# Reading a minibinder's interface with a DUF4087 protein

A tryptophan stands out at this site on the target, a DUF4087 domain-containing protein from Alphaproteobacteria. It sits on a strand, in a surface built mostly from loops, and offers a partner both a broad aromatic ring and groups for hydrogen bonding. No binding was measured here: every structure and outcome was computed.

Target sequence: MPGLSILFFLLASPLETRCGWLDNPSPANWWLTDRDGEWVLMLQGAHDRNGFIDAPWDTGAGDWVETNGSYGYGCGCFIGSVDPATGWATSVIRVQPLPLAQCRQDPALPPR

Starting 80-residue minibinder: MKWRLVPGKVEVDLTDKDGEEYTVTNKSDFLVPDDKTPEEALEDLKDSIREVLEISEDIEDFRKRLKNFLGRNAKFEITR

This is the structural model for those sequences.
Amino acid sequence: MPGLSILFFLLASPLETRCGWLDNPSPANWWLTDRDGEWVLMLQGAHDRNGFIDAPWDTGAGDWVETNGSYGYGCGCFIGSVDPATGWATSVIRVQPLPLAQCRQDPALPPR
Amino acid sequence: MKWRLVPGKVEVDLTDKDGEEYTVTNKSDFLVPDDKTPEEALEDLKDSIREVLEISEDIEDFRKRLKNFLGRNAKFEITR
């Protein structure tokens, strides 16, 4: 039954780590910009359920730049998956804040 | 997506499943997508806040969820 074995292997779904600018410029709007583009974690009015609201955030070094009251941006990673056709994160397992320098020194990211 | 920030104040009157009334207030500029009016964008944000209340077990759960939802550094008031 070799055909059943091939079908079983095609069900694998890899997790990824994506790192870059972590944006929260206004209430209920979150995305991450990495070298591949912008990945939506949350948007106002949307019903997408990817786990971001409940995802644990690692403790540790993470800086935050305020651009709109307490809203703004930082540097970070998320662990999960994306859909390149829509630009959405389809799962968010964990968020990892990083020092700003890590994004500022990355030539693949837009400057900030 | 193209968008802009518009000056304002988010103020949402809410009623939970037990009939208790709350007001959520957050002072910040809010996001308006280019294909929406400021009024439509604000209503979208209010709808999202109402949905968080609907899934919350109690007011403390609502406050906790709302903080993660709006922004981890968000400063907002819940009054009643």

Each mutant was made from, and compared with, the best design up to that point, called the parent sequence.

## The first helix and its neighbors

I55E put a charge on the binder's first helix, where isoleucine had no steady contact with the target. Relative to the parent sequence, it strengthened the predicted association and was carried forward. Glutamate made no lasting contact either, so the contacts did not explain the gain, although a charged side chain may suit an exposed position.

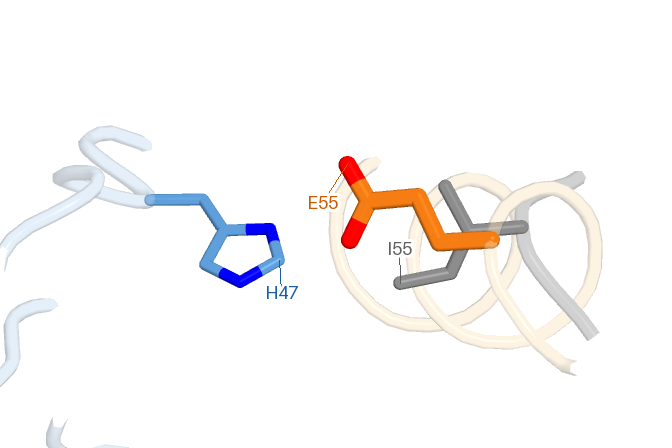
I55E is shown near target H47, with the old side chain gray, the new one orange and the target blue. In every panel, a dashed line is a polar contact in that particular model; the text goes by what most predictions agree on, which may be fewer bonds.

S28W enlarged a serine on the binder's second strand that rested against target Y71. This mutant was expected to fall short of the parent sequence in binding. Tryptophan touched target G69 as well as Y71, but its bulk may have fitted poorly against that loop.

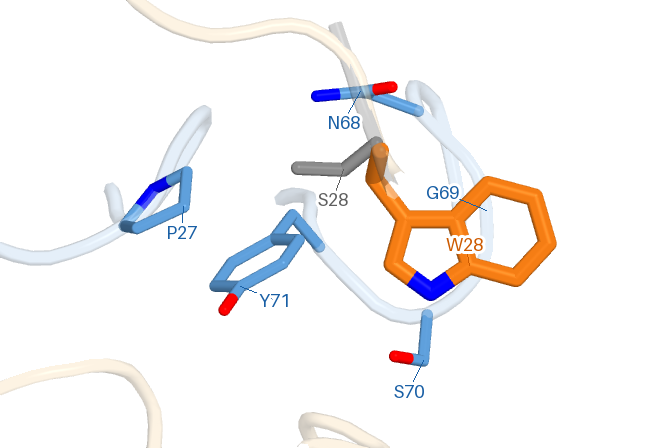
S28W is shown with target P27, N68, G69, S70 and Y71.

D44F and V52S changed first-helix residues that lay against target G45 and I53, respectively. Together they lowered the modelled affinity. Phenylalanine only grazed target Q44 and G45, while serine lost hold of I53. Either a poorly buried ring or the missing hydrophobic contact could have been responsible.

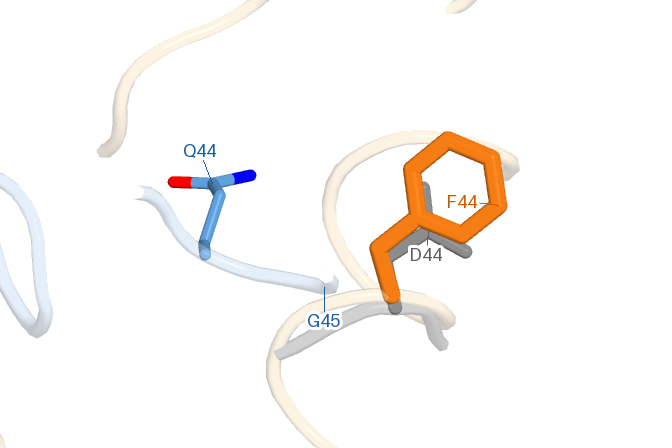
D44F is shown beside target Q44 and G45.

S48Q lengthened a first-helix serine that hydrogen-bonded to the backbone of target G45. With it, F69M replaced a second-helix ring that touched target A28, M42 and I53. Predicted affinity went up, and both mutations joined the parent sequence.

Glutamine hydrogen-bonded to the backbones of target L43, G45 and A46 and lay against Q44 and G45. Methionine retained target M42 and I53, along with a backbone bond to W30, while binder A41 lost its backbone bond to target Q44. A long amide suits a loop with exposed peptide groups, but the flexible methionine may also have contributed.

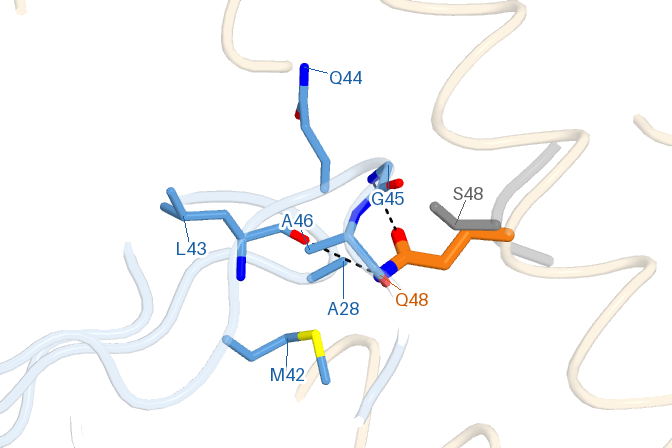
S48Q is shown with target A28 and the stretch from M42 to A46.

## The second helix and the loop beyond it

E55H altered a binder position with no stable contact, and N73K replaced a loop asparagine that touched target W64 and bonded through its backbone to target S70. The mutant was predicted to bind on par with the parent sequence, which was retained. Histidine brushed target R49, and lysine lay against target G60 and S70 without the hydrogen bond. Binder strand contacts shifted from target Y71 toward P27 and N68.

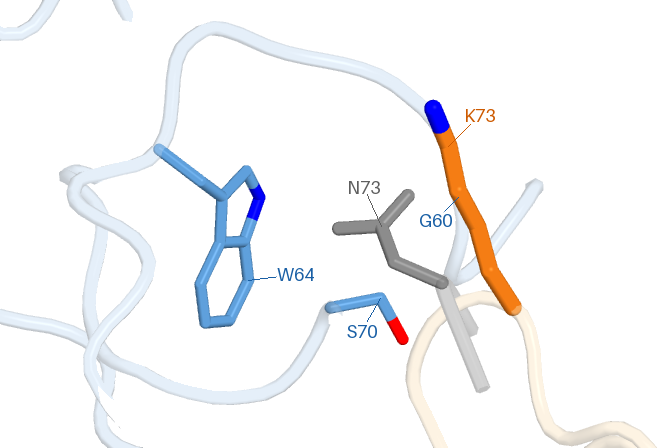
N73K is shown with target G60, W64 and S70.

D44S shortened a binder residue that skimmed target G45, while R72S trimmed a loop arginine lying on target W30 and W57. The pair left the modelled association essentially unaltered and was not kept. Binder S44 stayed peripheral, and S72 still reached both tryptophans, suggesting that arginine's charge was dispensable.

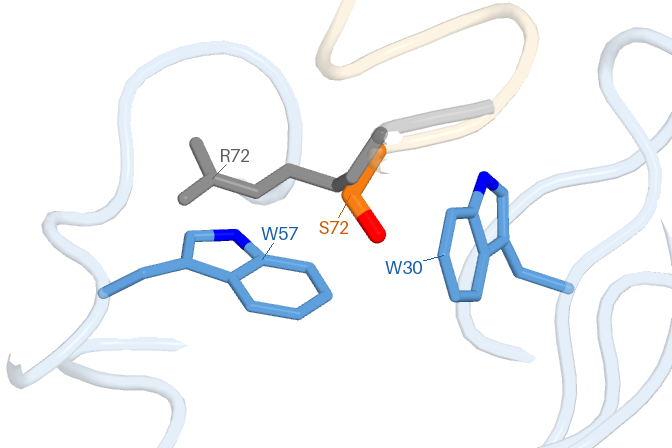
R72S is shown beside target W30 and W57.

L70F replaced a second-helix leucine that touched target P27 and made backbone hydrogen bonds to target N24 and A28. The mutant was expected to roughly equal the parent sequence in binding, and leucine stayed. Phenylalanine kept the proline contact but lost those bonds. New contacts elsewhere, including binder V52 with target I53, may have compensated.

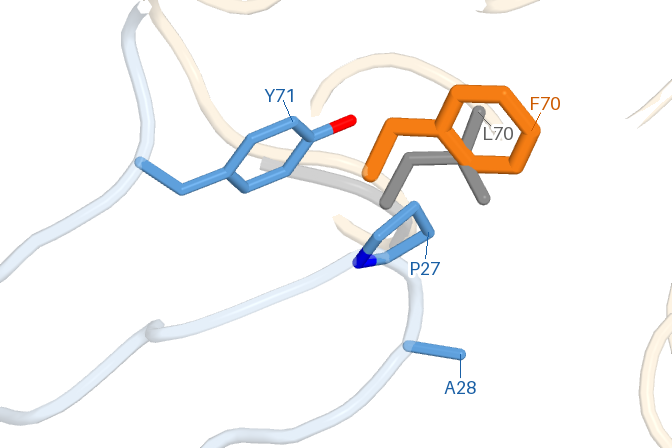
L70F is shown with target P27, A28 and Y71.

N73L put a hydrophobic side chain where the binder's asparagine met target W64 and S70. It sharply lowered predicted affinity. Leucine kept W64 but lost S70, and binder L70 lost its backbone bonds. Because L70F had shed those same bonds without apparent cost, the likelier problem was a nonpolar residue that no longer held the loop against target S70.

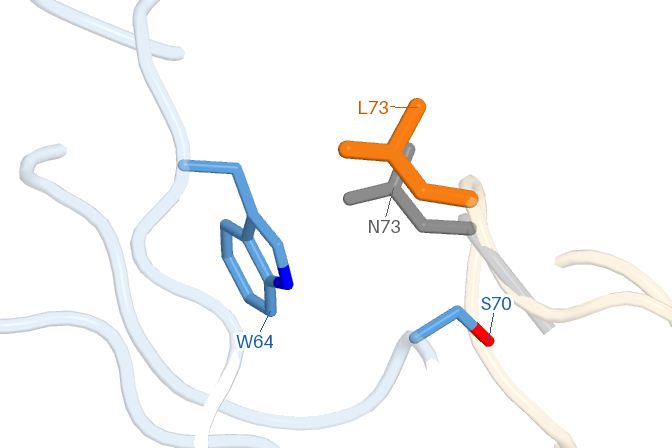
N73L is shown with target W64 and S70.

## Around the target's Q44 loop and tryptophans

L31F changed a second-strand leucine that touched target N29 and Q44, and R72F replaced the arginine on target W30 and W57. Computed affinity went down. Binder F31 reached target P25, S26, N29 and W31 and kept its backbone bond to Q44, while binder F72 stayed on the tryptophans. However, binder N73 lost its bond to target S70, which may have outweighed the added packing.

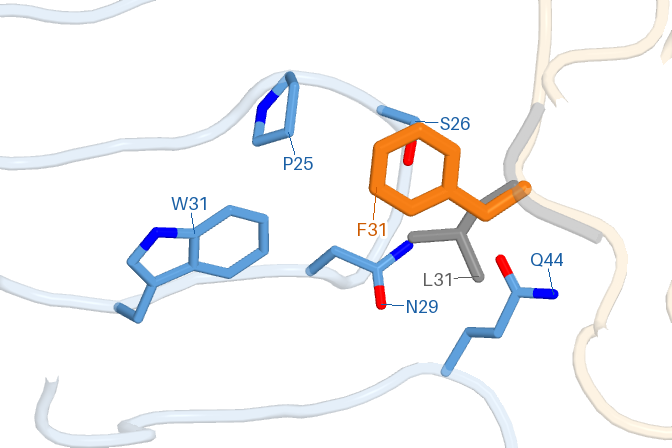
L31F is shown among target P25, S26, N29, W31 and Q44.

Q48T shortened the binder glutamine bonded to target L43, G45 and A46, while R72Y replaced the arginine against the target tryptophans. The result was predicted to be a poorer binder than the parent sequence. Threonine bonded only to target G45, tyrosine kept the tryptophan contacts, and binder N73 again lost its bond to target S70. Shorter reach, a disturbed loop or both could account for the decline.

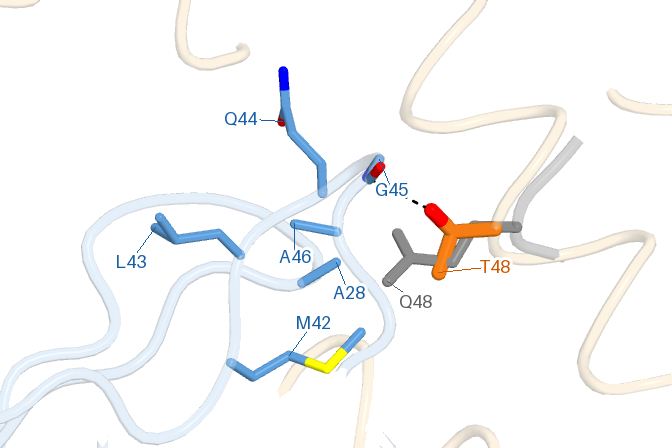
Q48T is shown with target A28 and residues M42 through A46.

A41Y and G71N enlarged small binder residues: a first-helix alanine that grazed target Q44, and a loop glycine lightly touching target N24, W30 and Y71. They greatly weakened the predicted association. Tyrosine hydrogen-bonded to target N29 and Q44, and asparagine to target N24 and S70, but binder L31 lost its N29 contact and Q44 bond. Tyrosine may have displaced that leucine, or the loop may have needed glycine's unusual backbone freedom.

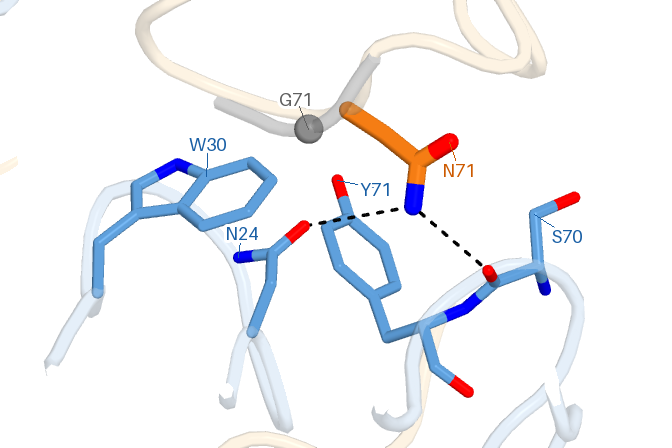
G71N is shown with target N24, W30, S70 and Y71.

## The strands and the end of the second helix

L5K replaced a first-strand leucine that brushed target P25 and S26, and R72K exchanged the arginine on target W30 and W57 for another cation. The mutant was expected to bind about as well as the parent sequence and was set aside. Binder K5 only skimmed target N68, and K72 preserved the tryptophan contacts, consistent with a conservative swap.

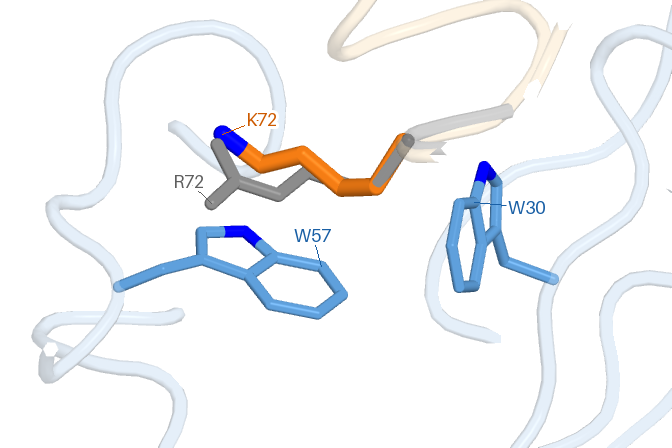
R72K is shown against target W30 and W57.

E55Q neutralized a binder glutamate with no steady partner, while L70I reshaped the leucine beside target N24, P27 and A28. Predicted binding was on par with the parent sequence, which remained in place. Glutamine found no partner either. Isoleucine kept leucine's contacts and added target Y71, so the position appeared to accept several hydrophobic shapes.

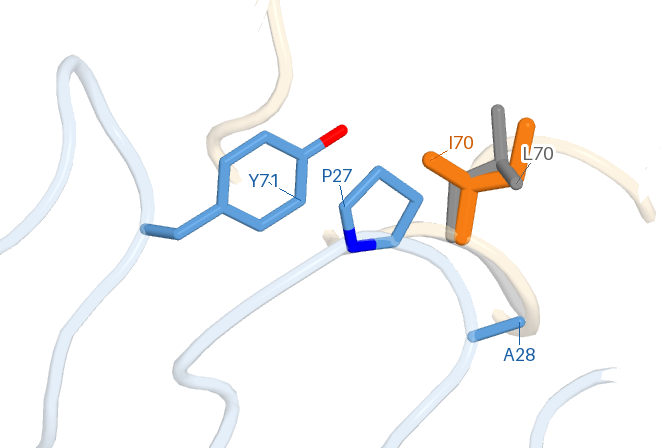
L70I is shown with target P27, A28 and Y71.

W3V removed a first-strand ring that rested on target W31, and N73Y replaced the asparagine at target W64 and S70. The pair weakened the modelled association. Valine made no stable contact, and tyrosine, like leucine before it, kept target W64 but lost S70. Either loss could have mattered.

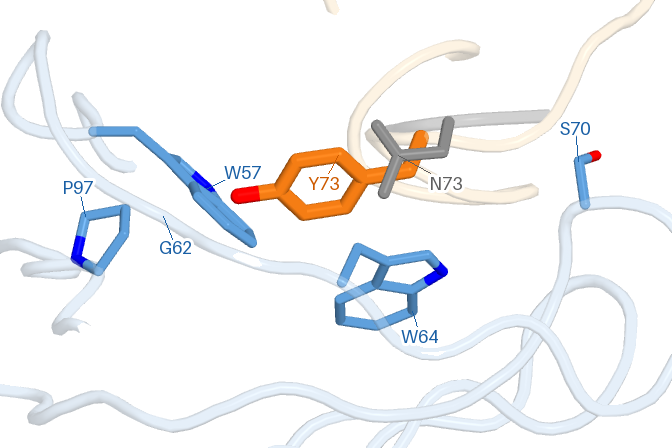
N73Y is shown with target W57, G62, W64, S70 and P97.

L31Y changed the binder leucine against target N29 and Q44. Alongside it, N68F replaced a second-helix asparagine that touched target I53, hydrogen-bonded to its backbone and also bonded to target W30. This mutant was expected to fall far short of the parent sequence in binding.

Tyrosine preserved leucine's contacts. Phenylalanine reached target W57 but could not supply the bond to I53, and binder L70 lost its backbone bonds. Removing the polar anchor may have unseated the helix, although neither mutation was tested alone.

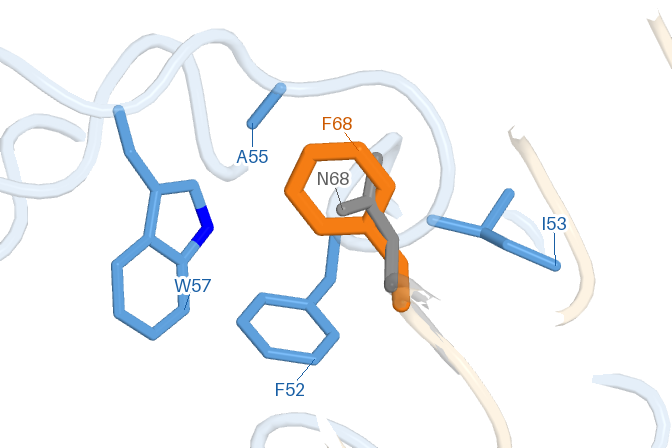
Binder N68F is shown with target F52, I53, A55 and W57.

D29I replaced a second-strand aspartate that touched target N68 and bonded to it through the backbone, while R72K changed the arginine on target W30 and W57. Together they raised predicted affinity, and both were kept. Each new residue retained its predecessor's contacts, but binder S28 and F30 settled against target P27 as binder N26 and S28 left target Y71.

Isoleucine favors strands and may have steadied this one. The earlier neutral mutant containing R72K points toward D29I without isolating it. A similar strand shift had also accompanied the neutral E55H and N73K pair, so the contacts alone did not explain the gain.

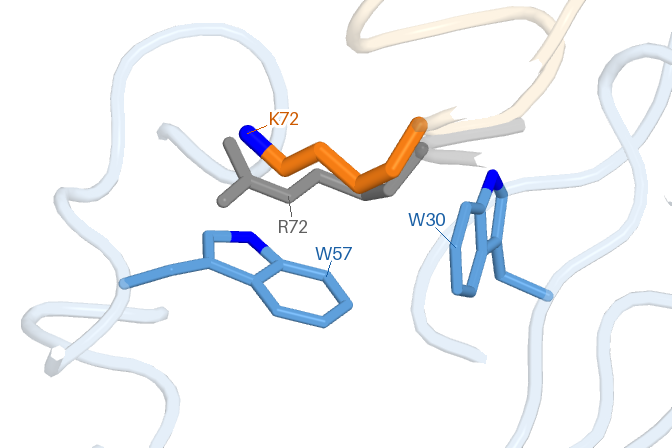
R72K is shown with target W30 and W57.

## The whole interface

The best design carried D29I, S48Q, I55E, F69M and R72K. It was predicted to bind far better than the starting design, with a confidently modelled interface.

Final sequence: MKWRLVPGKVEVDLTDKDGEEYTVTNKSIFLVPDDKTPEEALEDLKDQIREVLEESEDIEDFRKRLKNMLGKNAKFEITR

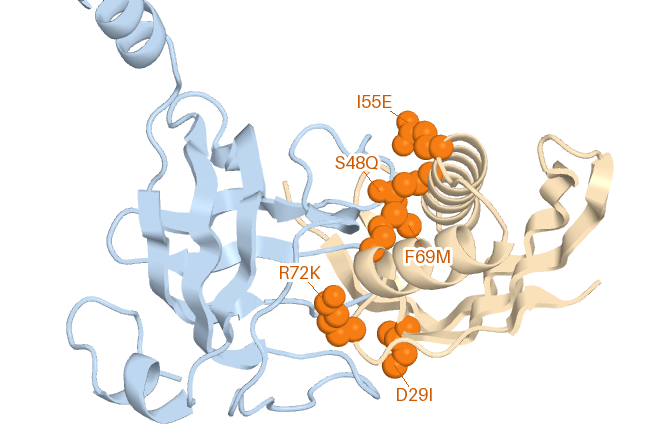
The final complex is shown with the target pale blue, the binder pale orange and the side chains that differ from the start as orange spheres.

The predictions favored a binder that combined hydrogen bonds to the target's backbone with moderately sized hydrophobic side chains. On the polar side, binder Q48 reached along target L43 to A46, and binder N68 bonded to target I53. Binder E51 met target H47 and binder R65 paired with target D54, though neither was varied. For packing, the models favored binder M69 against target A28, M42 and I53, a hydrophobic residue at 70 against target P27, L31 against target Q44, and I29 against target N68.

In the binder's loop, they favored keeping glycine at 71 and a polar residue at 73 that stayed in touch with target S70. Lysine, arginine or serine at 72 could serve against target W30 and W57. Away from the contacts, polar residues suited binder position 55.

The predictions argued against leucine at binder position 73 and tryptophan at 28. Mutants with aromatic substitutions at 31, 41, 44, 68, 72 or 73, or smaller residues at 3, 48 or 52, also fared worse, though always as paired mutations. On this surface, a larger side chain with more neighbors was no guarantee of better predicted binding.